# Mutating a nanobody against a Pseudomonas DUF6508 protein

The starting design is a nanobody (VHH) of 119 residues, and it has no well-defined way of sitting on its target, a DUF6508 domain-containing protein from Pseudomonas. Nothing here has been measured: all structures and all effects on binding are computed predictions.

Target sequence: MSSTISNNDLSIILTAAPDFKRLKVAGSLDKAWRQTLWLFLHVLYQQGFVLSFDWQAEFAGKEKDLADVGALRVMSLEGVRKVLTAHVRMDRLCEGHLNSIAESGYLEQLVERLNVLRS

Starting nanobody: EVQLVESGGGLVQPGGSLRLSCAASGRTSSIIEIGWFRQAPGQEREFVALILILIDIPDYSDSAKGRFTISRDNAKNTVYLQMNSLKPEDTGVYFCAARTSDGLTRYYWGQGTQVTVSS

The two are predicted to dock like this:
Amino acid sequence: MSSTISNNDLSIILTAAPDFKRLKVAGSLDKAWRQTLWLFLHVLYQQGFVLSFDWQAEFAGKEKDLADVGALRVMSLEGVRKVLTAHVRMDRLCEGHLNSIAESGYLEQLVERLNVLRS
Amino acid sequence: EVQLVESGGGLVQPGGSLRLSCAASGRTSSIIEIGWFRQAPGQEREFVALILILIDIPDYSDSAKGRFTISRDNAKNTVYLQMNSLKPEDTGVYFCAARTSDGLTRYYWGQGTQVTVSS
Repeated sequence: MSSTISNNDLSIILTAAPDFKRLKVAGSLDKAWRQTLWLFLHVLYQQGFVLSFDWQAEFAGKEKDLADVGALRVMSLEGVRKVLTAHVRMDRLCEGHLNSIAESGYLEQLVERLNVLRS
Repeated sequence: EVQLVESGGGLVQPGGSLRLSCAASGRTSSIIEIGWFRQAPGQEREFVALILILIDIPDYSDSAKGRFTISRDNAKNTVYLQMNSLKPEDTGVYFCAARTSDGLTRYYWGQGTQVTVSS
């Protein structure tokens, strides 16, 4: 698995960003919203963005860090990859998890941070 | 409207191998990811492996990586989990699980097949 993500990789990922405007208008149960979320997840895997690491050990006792919007503003690309990977993995254990972090506004802030980190 | 039936579980000694099968039926063309989870007595269900159908990429838990291989046969309605170098901690009920393209985050689950690794 590649540990390096290029600006081109980020551009592809950002082009597939979930439709947060649709989420706000139609709600998190809307089928079209959910389809943009699924596409985003697949693009993350396709571009090699999802990391292989012990995410449970990394974030044990630090669960607040997985929802800390303030920390995102200074987070490195590596940090954002780890946090997003943890949420992707959690979604497999807890149905609806990614939808919940989208509803809270956190997922949109993650994507915004990726946009800032490109360039 | 997707049904999943597992087979291939059993008793095996440490270091041994088993191959689990999952036969999918119903609206199988709508499946976007399919794979395996497991649950040991007194523990939470955990992710083992899955295939992201759209991009045909497997993903593994840390505990499975290097020892287990997920694959599909030529018919594409059956998914396999080849488990090698089995350890007692691999003991548990193994469930086939799938998500569909209707935009819901819910997994369809099989009935489970018991795997016991014991001398």

Residues are numbered sequentially along each chain, without an antibody numbering scheme. CDR1, CDR2 and CDR3 are the nanobody's variable loops, and the framework supports them. Each round mutates the best design so far, called the reference, and is judged against it.

## Round 1: I32Y/E33I

Swapping in I32Y/E33I is predicted to leave the nanobody a weaker binder. In CDR1, an aliphatic side chain becomes aromatic and its neighbor trades a negative charge for a hydrophobic group. Neither version settles reliably on the target, so contacts cannot explain the loss. Both mutations are dropped.

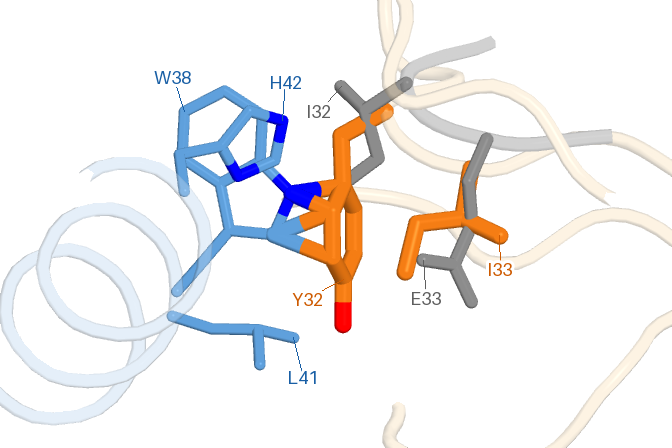
I32Y/E33I near target Trp38, Leu41 and His42, with old side chains in gray, new ones in orange and target residues in blue. In every panel, a dashed line is a polar contact in that particular model; some don't hold up in repeat predictions, and the text doesn't count them.

## Round 2: L54Y/T105V

For L54Y/T105V, predicted binding is about steady. Tyrosine brings a ring and a hydroxyl to CDR2, while valine replaces a hydroxyl in CDR3 with a methyl group. The pose remains uncertain, and the mutations could be individually neutral or could offset each other. Neither is kept.

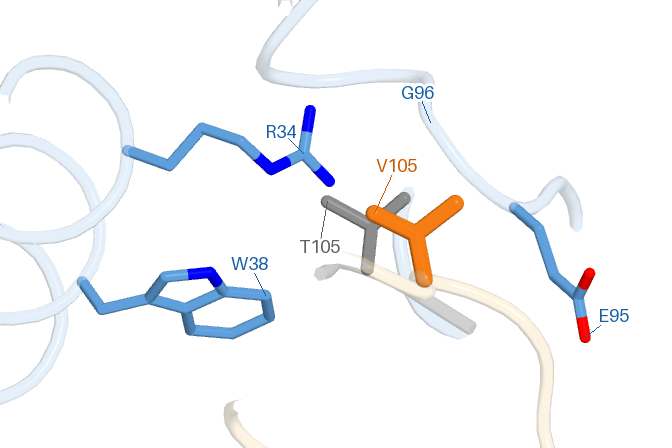
T105V with target Arg34, Trp38, Glu95 and Gly96.

## Round 3: S101Q

Put simply, S101Q is expected to make the nanobody stick much as before. Glutamine gives this CDR3 position a longer polar side chain, but no partner can be assigned to it while the placement is unresolved. Ser101 stays.

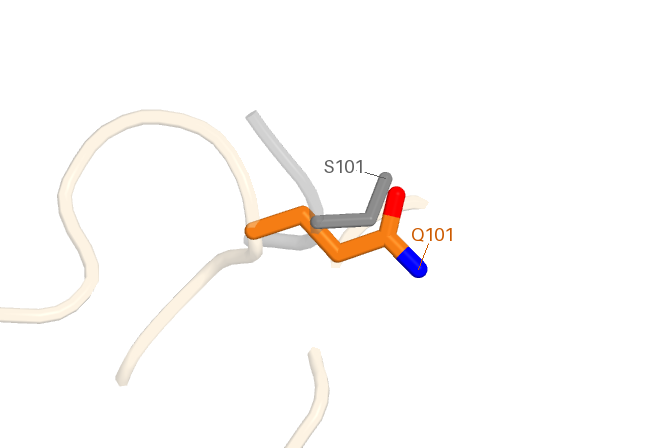
S101Q, with no target residue near enough to draw.

## Round 4: D59G

When you put D59G into the nanobody, predicted affinity falls. Glycine removes a carboxylate from CDR2 and makes the backbone more flexible. Either effect might be costly, though there is no dependable pose in which to tell them apart. Asp59 is retained.

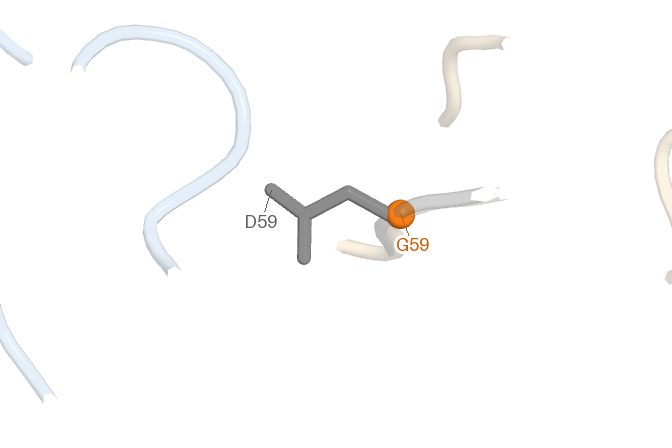
D59G, with the old binder overlaid on the new pose and no target residue within drawing range.

## Round 5: R106L

Swapping in R106L leaves an about equally good binder in the prediction. CDR3 loses a positive charge and gains a hydrophobic side chain, and the nanobody still finds no definite seat. The reference keeps Arg106.

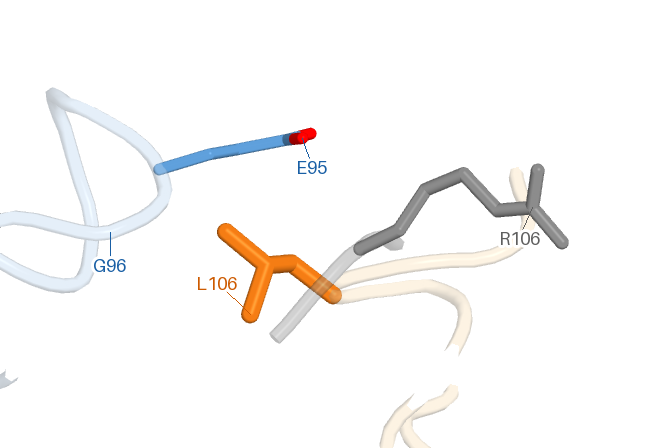
R106L beside target Glu95 and Gly96.

## Round 6: E33W/R106D

For E33W/R106D, computed binding is lower. A bulky indole replaces an acid in CDR1, and a charge is reversed in CDR3. With both changes made together and no trustworthy geometry, the cause stays open. The pair is discarded.

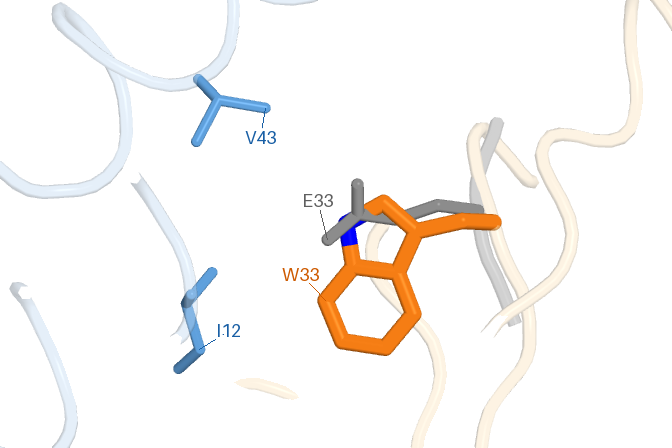
E33W with target Ile12 and Val43, the old binder superimposed on the new pose.

## Round 7: I32H

In short, I32H is predicted to make the nanobody stick about as tightly as before. Ile32 has no assignable contacts in the reference, whereas His32 lies against target Trp38 and forms a hydrogen bond with it. An imidazole suits both roles, since it offers a flat face and polar nitrogens. Yet a plausible contact need not improve a design, and the mutation is not carried forward.

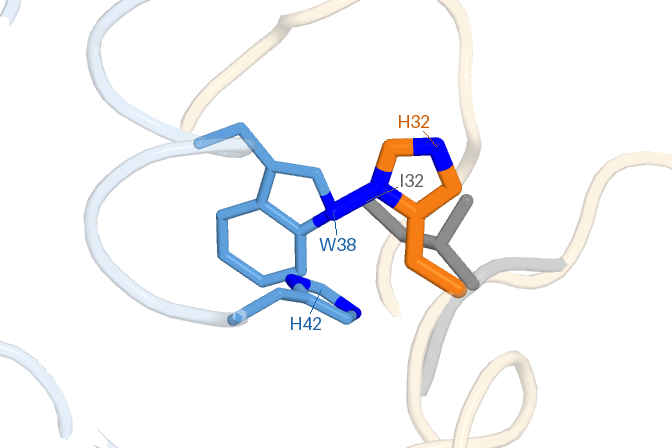
I32H next to target Trp38 and His42.

## Round 8: I57V

When you introduce I57V, modelled affinity roughly holds. Valine preserves the branched shape of this CDR2 residue with one carbon fewer. Because neither version docks convincingly, the result says little about what the position would need in a formed interface. Ile57 stays.

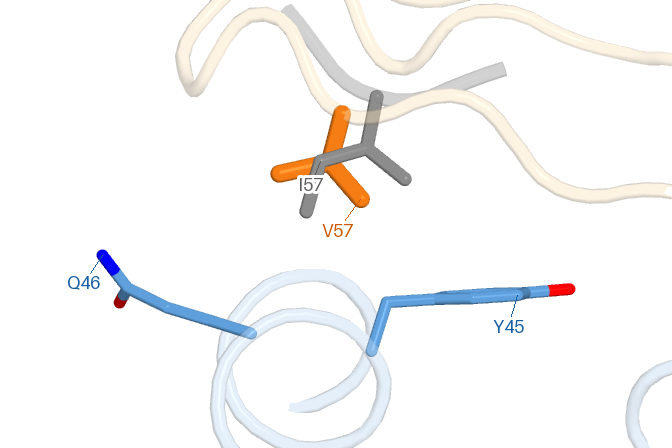
I57V with target Tyr45 and Gln46.

## Round 9: L50K/L52F

Swapping in L50K/L52F is expected to give a weaker binder. One CDR2 leucine becomes positively charged and the other aromatic. No reliable pose emerges, and the paired result cannot tell us what either mutation does alone. The starting design remains the reference.

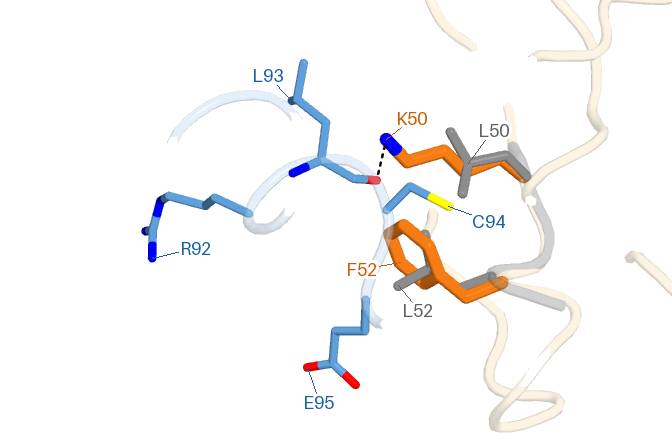
L50K/L52F with target Arg92, Leu93, Cys94 and Glu95, the old binder laid over the new pose.

## Round 10: L52F/D102E

For L52F/D102E, predicted binding is higher. Where the reference has no clear placement, this design has a defined interface. Phe52 in CDR2 rests against His42 and Tyr45 on a target helix, and Glu102 in CDR3 forms a salt bridge with target Lys31.

A phenyl ring is a natural partner for aromatic side chains, and glutamate reaches one methylene farther than aspartate, which may help it meet the lysine. Either or both could account for the gain. L52F also appears in round 9 with the opposite outcome, so the accompanying mutation matters. L52F/D102E becomes the reference.

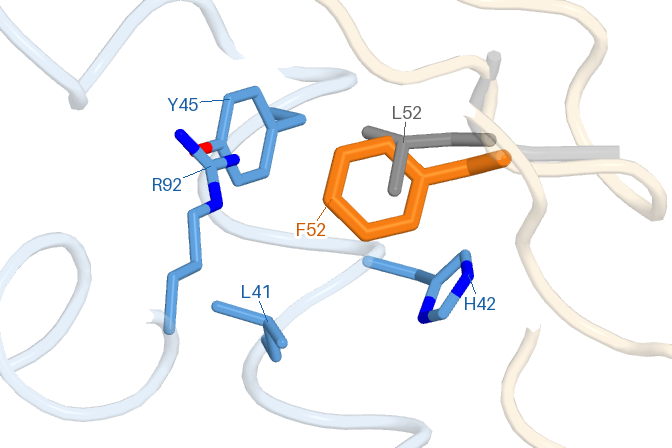
L52F among target Leu41, His42, Tyr45 and Arg92.

## Round 11: I32W

Put simply, I32W is predicted to make the nanobody stick more tightly. In the current reference, Ile32 touches only target Trp38. Trp32 keeps that contact and extends to target Leu39 and His42.

The broad indole probably helps by covering more of the helix surface. This fits round 7, where the smaller histidine reaches only target Trp38 and brings no gain. The tyrosine of round 1 is not a clean comparison, because it comes with E33I. Trp32 joins the reference.

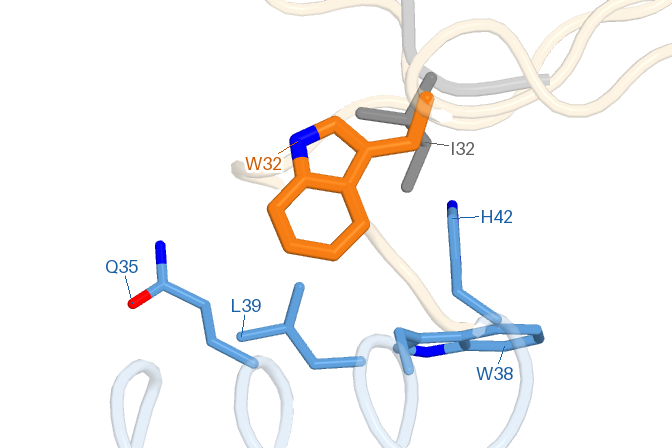
I32W with target Gln35, Trp38, Leu39 and His42.

## Round 12: L54N/I55Y

When you put L54N/I55Y into the nanobody, predicted affinity falls sharply. In CDR2, Leu54 leans on target His42, but the polar Asn54 holds no lasting contact. Tyr55 meets target His42 and Gln46, as Ile55 does.

Elsewhere, binder Asp62 gains contact with target Phe53, and binder Tyr107 gains a backbone hydrogen bond to target Glu95, but these evidently do not compensate. Lost hydrophobic packing at position 54 or an awkward ring at 55 could be responsible. Both mutations are dropped.

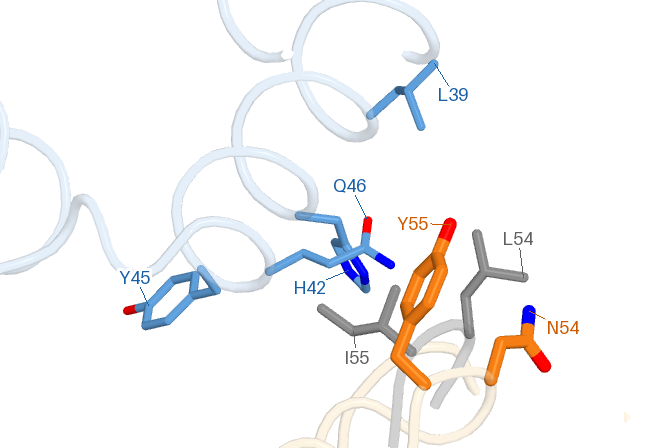
L54N/I55Y with target Leu39, His42, Tyr45 and Gln46.

## Round 13: T105I

Swapping in T105I yields a weaker binder in the prediction. Thr105 in CDR3 sits against Gly96 in a target loop, while Ile105 instead touches target Arg34 and Glu95. A larger nonpolar group may be poorly suited to these charged neighbors. Valine, which is about the size of threonine, belongs to a neutral pair in round 2, although that design has no settled pose. Thr105 is kept.

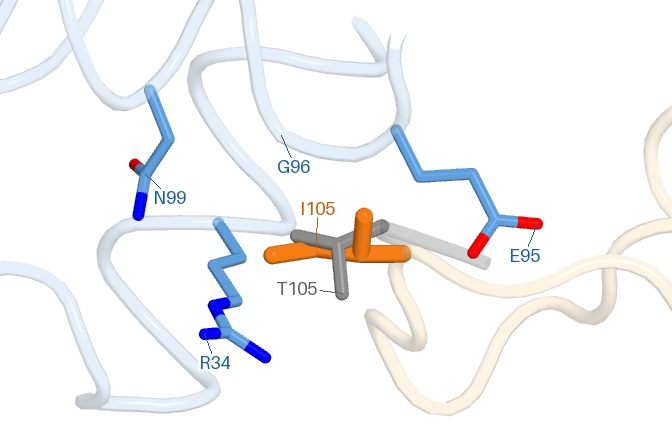
T105I near target Arg34, Glu95, Gly96 and Asn99.

## Round 14: I55A

For I55A, computed binding is far lower. Ile55 lies across target His42 and Gln46, and cutting it back to a methyl group leaves the whole nanobody without a reliable pose. This single mutation suggests that the side chain helps anchor CDR2 on the helix. Ile55 remains.

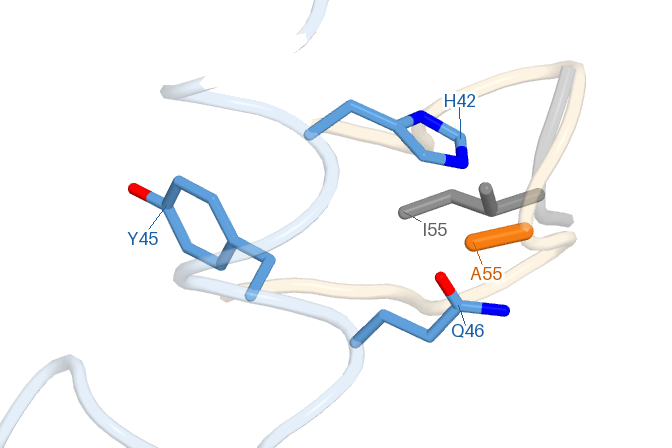
I55A with target His42, Tyr45 and Gln46.

## Round 15: L50Y

In short, L50Y is expected to make the nanobody stick much less tightly. Leu50 presses against target Arg92, whose side chain offers a hydrocarbon stretch as well as a charge. With tyrosine, the placement becomes uncertain. The site may need a compact nonpolar residue, which would also fit the loss with lysine in the round 9 pair. The reference is unchanged.

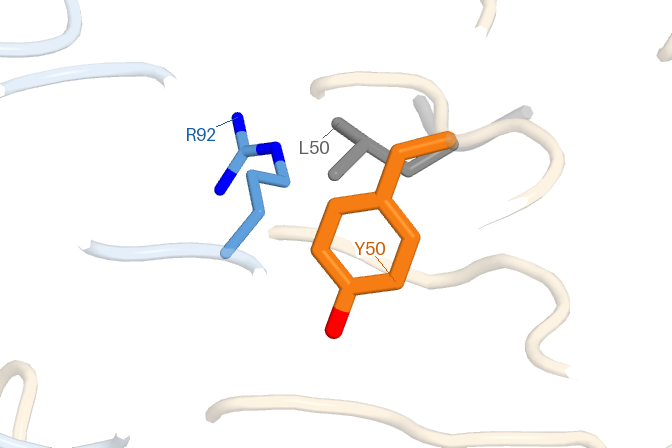
L50Y beside target Arg92.

## Round 16: I57L

When you introduce I57L, modelled affinity drops steeply. Ile57 contacts target Tyr45 and Gln46, whereas Leu57 retains only the tyrosine. These residues are isomers, so shape is the likely issue: isoleucine branches at the beta carbon and leucine one carbon farther out. Valine, tolerated in the unsettled design of round 8, is also beta-branched. Ile57 is retained.

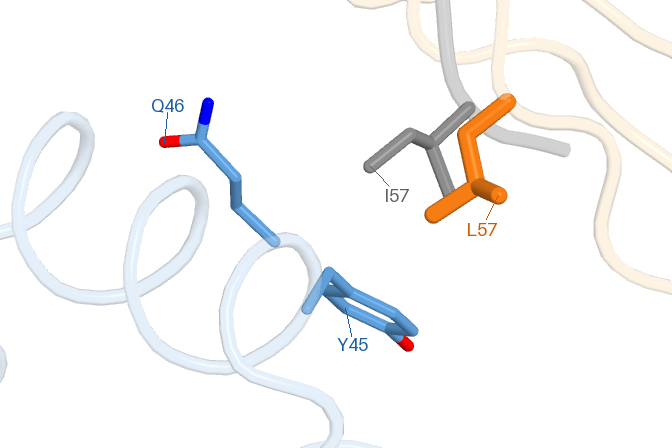
I57L with target Tyr45 and Gln46.

## Round 17: F52L/R106L

Swapping in F52L/R106L is predicted to leave a far weaker binder. Leu52 still touches target His42 and Tyr45, though without the aromatic face of Phe52. Arg106 lies against target Glu95, which Leu106 only grazes. New contacts from binder Asp59 to target Arg92, and from binder Tyr107 to target Glu95, do not rescue the design.

Losing the ring, or losing a positive charge beside an acid, could explain the drop. R106L alone is neutral in round 5, but that result may not transfer to a formed interface. Neither mutation is kept.

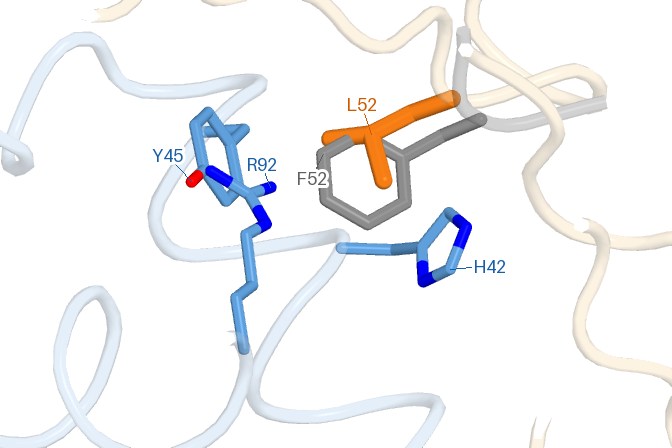
F52L with target His42, Tyr45 and Arg92.

## Round 18: G103R

For G103R, predicted binding is far higher. Neither Gly103 nor Arg103 makes a persistent contact with the target, and the differences appear elsewhere in CDR3. Ser101 gains a backbone hydrogen bond to target Gln35, Thr105 shifts from target Gly96 to target Trp38, and Arg106 forms a salt bridge with target Glu95.

The effect therefore seems indirect. Replacing a flexible glycine may favor a loop shape that presents its neighbors better, although this does not show that arginine in particular is needed. The mutation is kept.

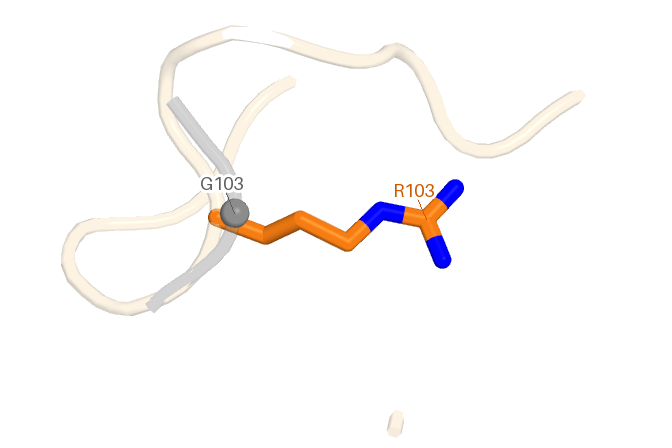
G103R, with no target residue close enough to be shown.

## The final design: I32W/L52F/D102E/G103R

The best design overall combines the mutations of rounds 10, 11 and 18. It is predicted to bind far better than the starting nanobody, and its interface is modelled with confidence.

Final nanobody: EVQLVESGGGLVQPGGSLRLSCAASGRTSSIWEIGWFRQAPGQEREFVALIFILIDIPDYSDSAKGRFTISRDNAKNTVYLQMNSLKPEDTGVYFCAARTSERLTRYYWGQGTQVTVSS

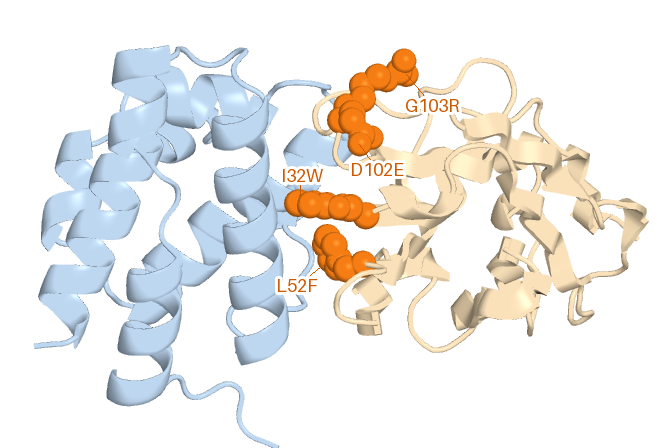
The whole final complex, with the target in pale blue, the binder in pale orange and the side chains that differ from the start as orange spheres.

## What this target wants from a binder

The predictions favor aromatic and aliphatic cover along the target helix that carries Trp38, His42, Tyr45 and Gln46. On the binder, that means a broad ring at Trp32, accompanied by Phe52 and Leu54, and beta-branched hydrophobic side chains at Ile55 and Ile57. A compact Leu50 joins framework Phe37 and Phe47 against target Arg92.

Around this core, the favored design matches the target's charges. Binder Asp59 pairs with target Arg89 and Arg92 and hydrogen-bonds to target Tyr45, while binder Arg99 and Arg106 pair with target Asp91 and Glu95, respectively. The bridge from binder Glu102 to target Lys31 is absent from the final contacts, so it is a less certain requirement. In CDR3, the predictions prefer arginine to glycine at 103, with Leu104 and a small, polar Thr105 lying against target Arg34 and Trp38.

The changes to avoid, according to the predictions, are a bulky ring at binder position 50, truncation at 55, shifted branching at 57, glycine at 59 and a larger hydrophobic residue at 105. L54N/I55Y and F52L/R106L are also strongly disfavored, though only as pairs. Once the interface has formed, the modelled target is selective about shape, and even exchanging one isomer for another can be costly.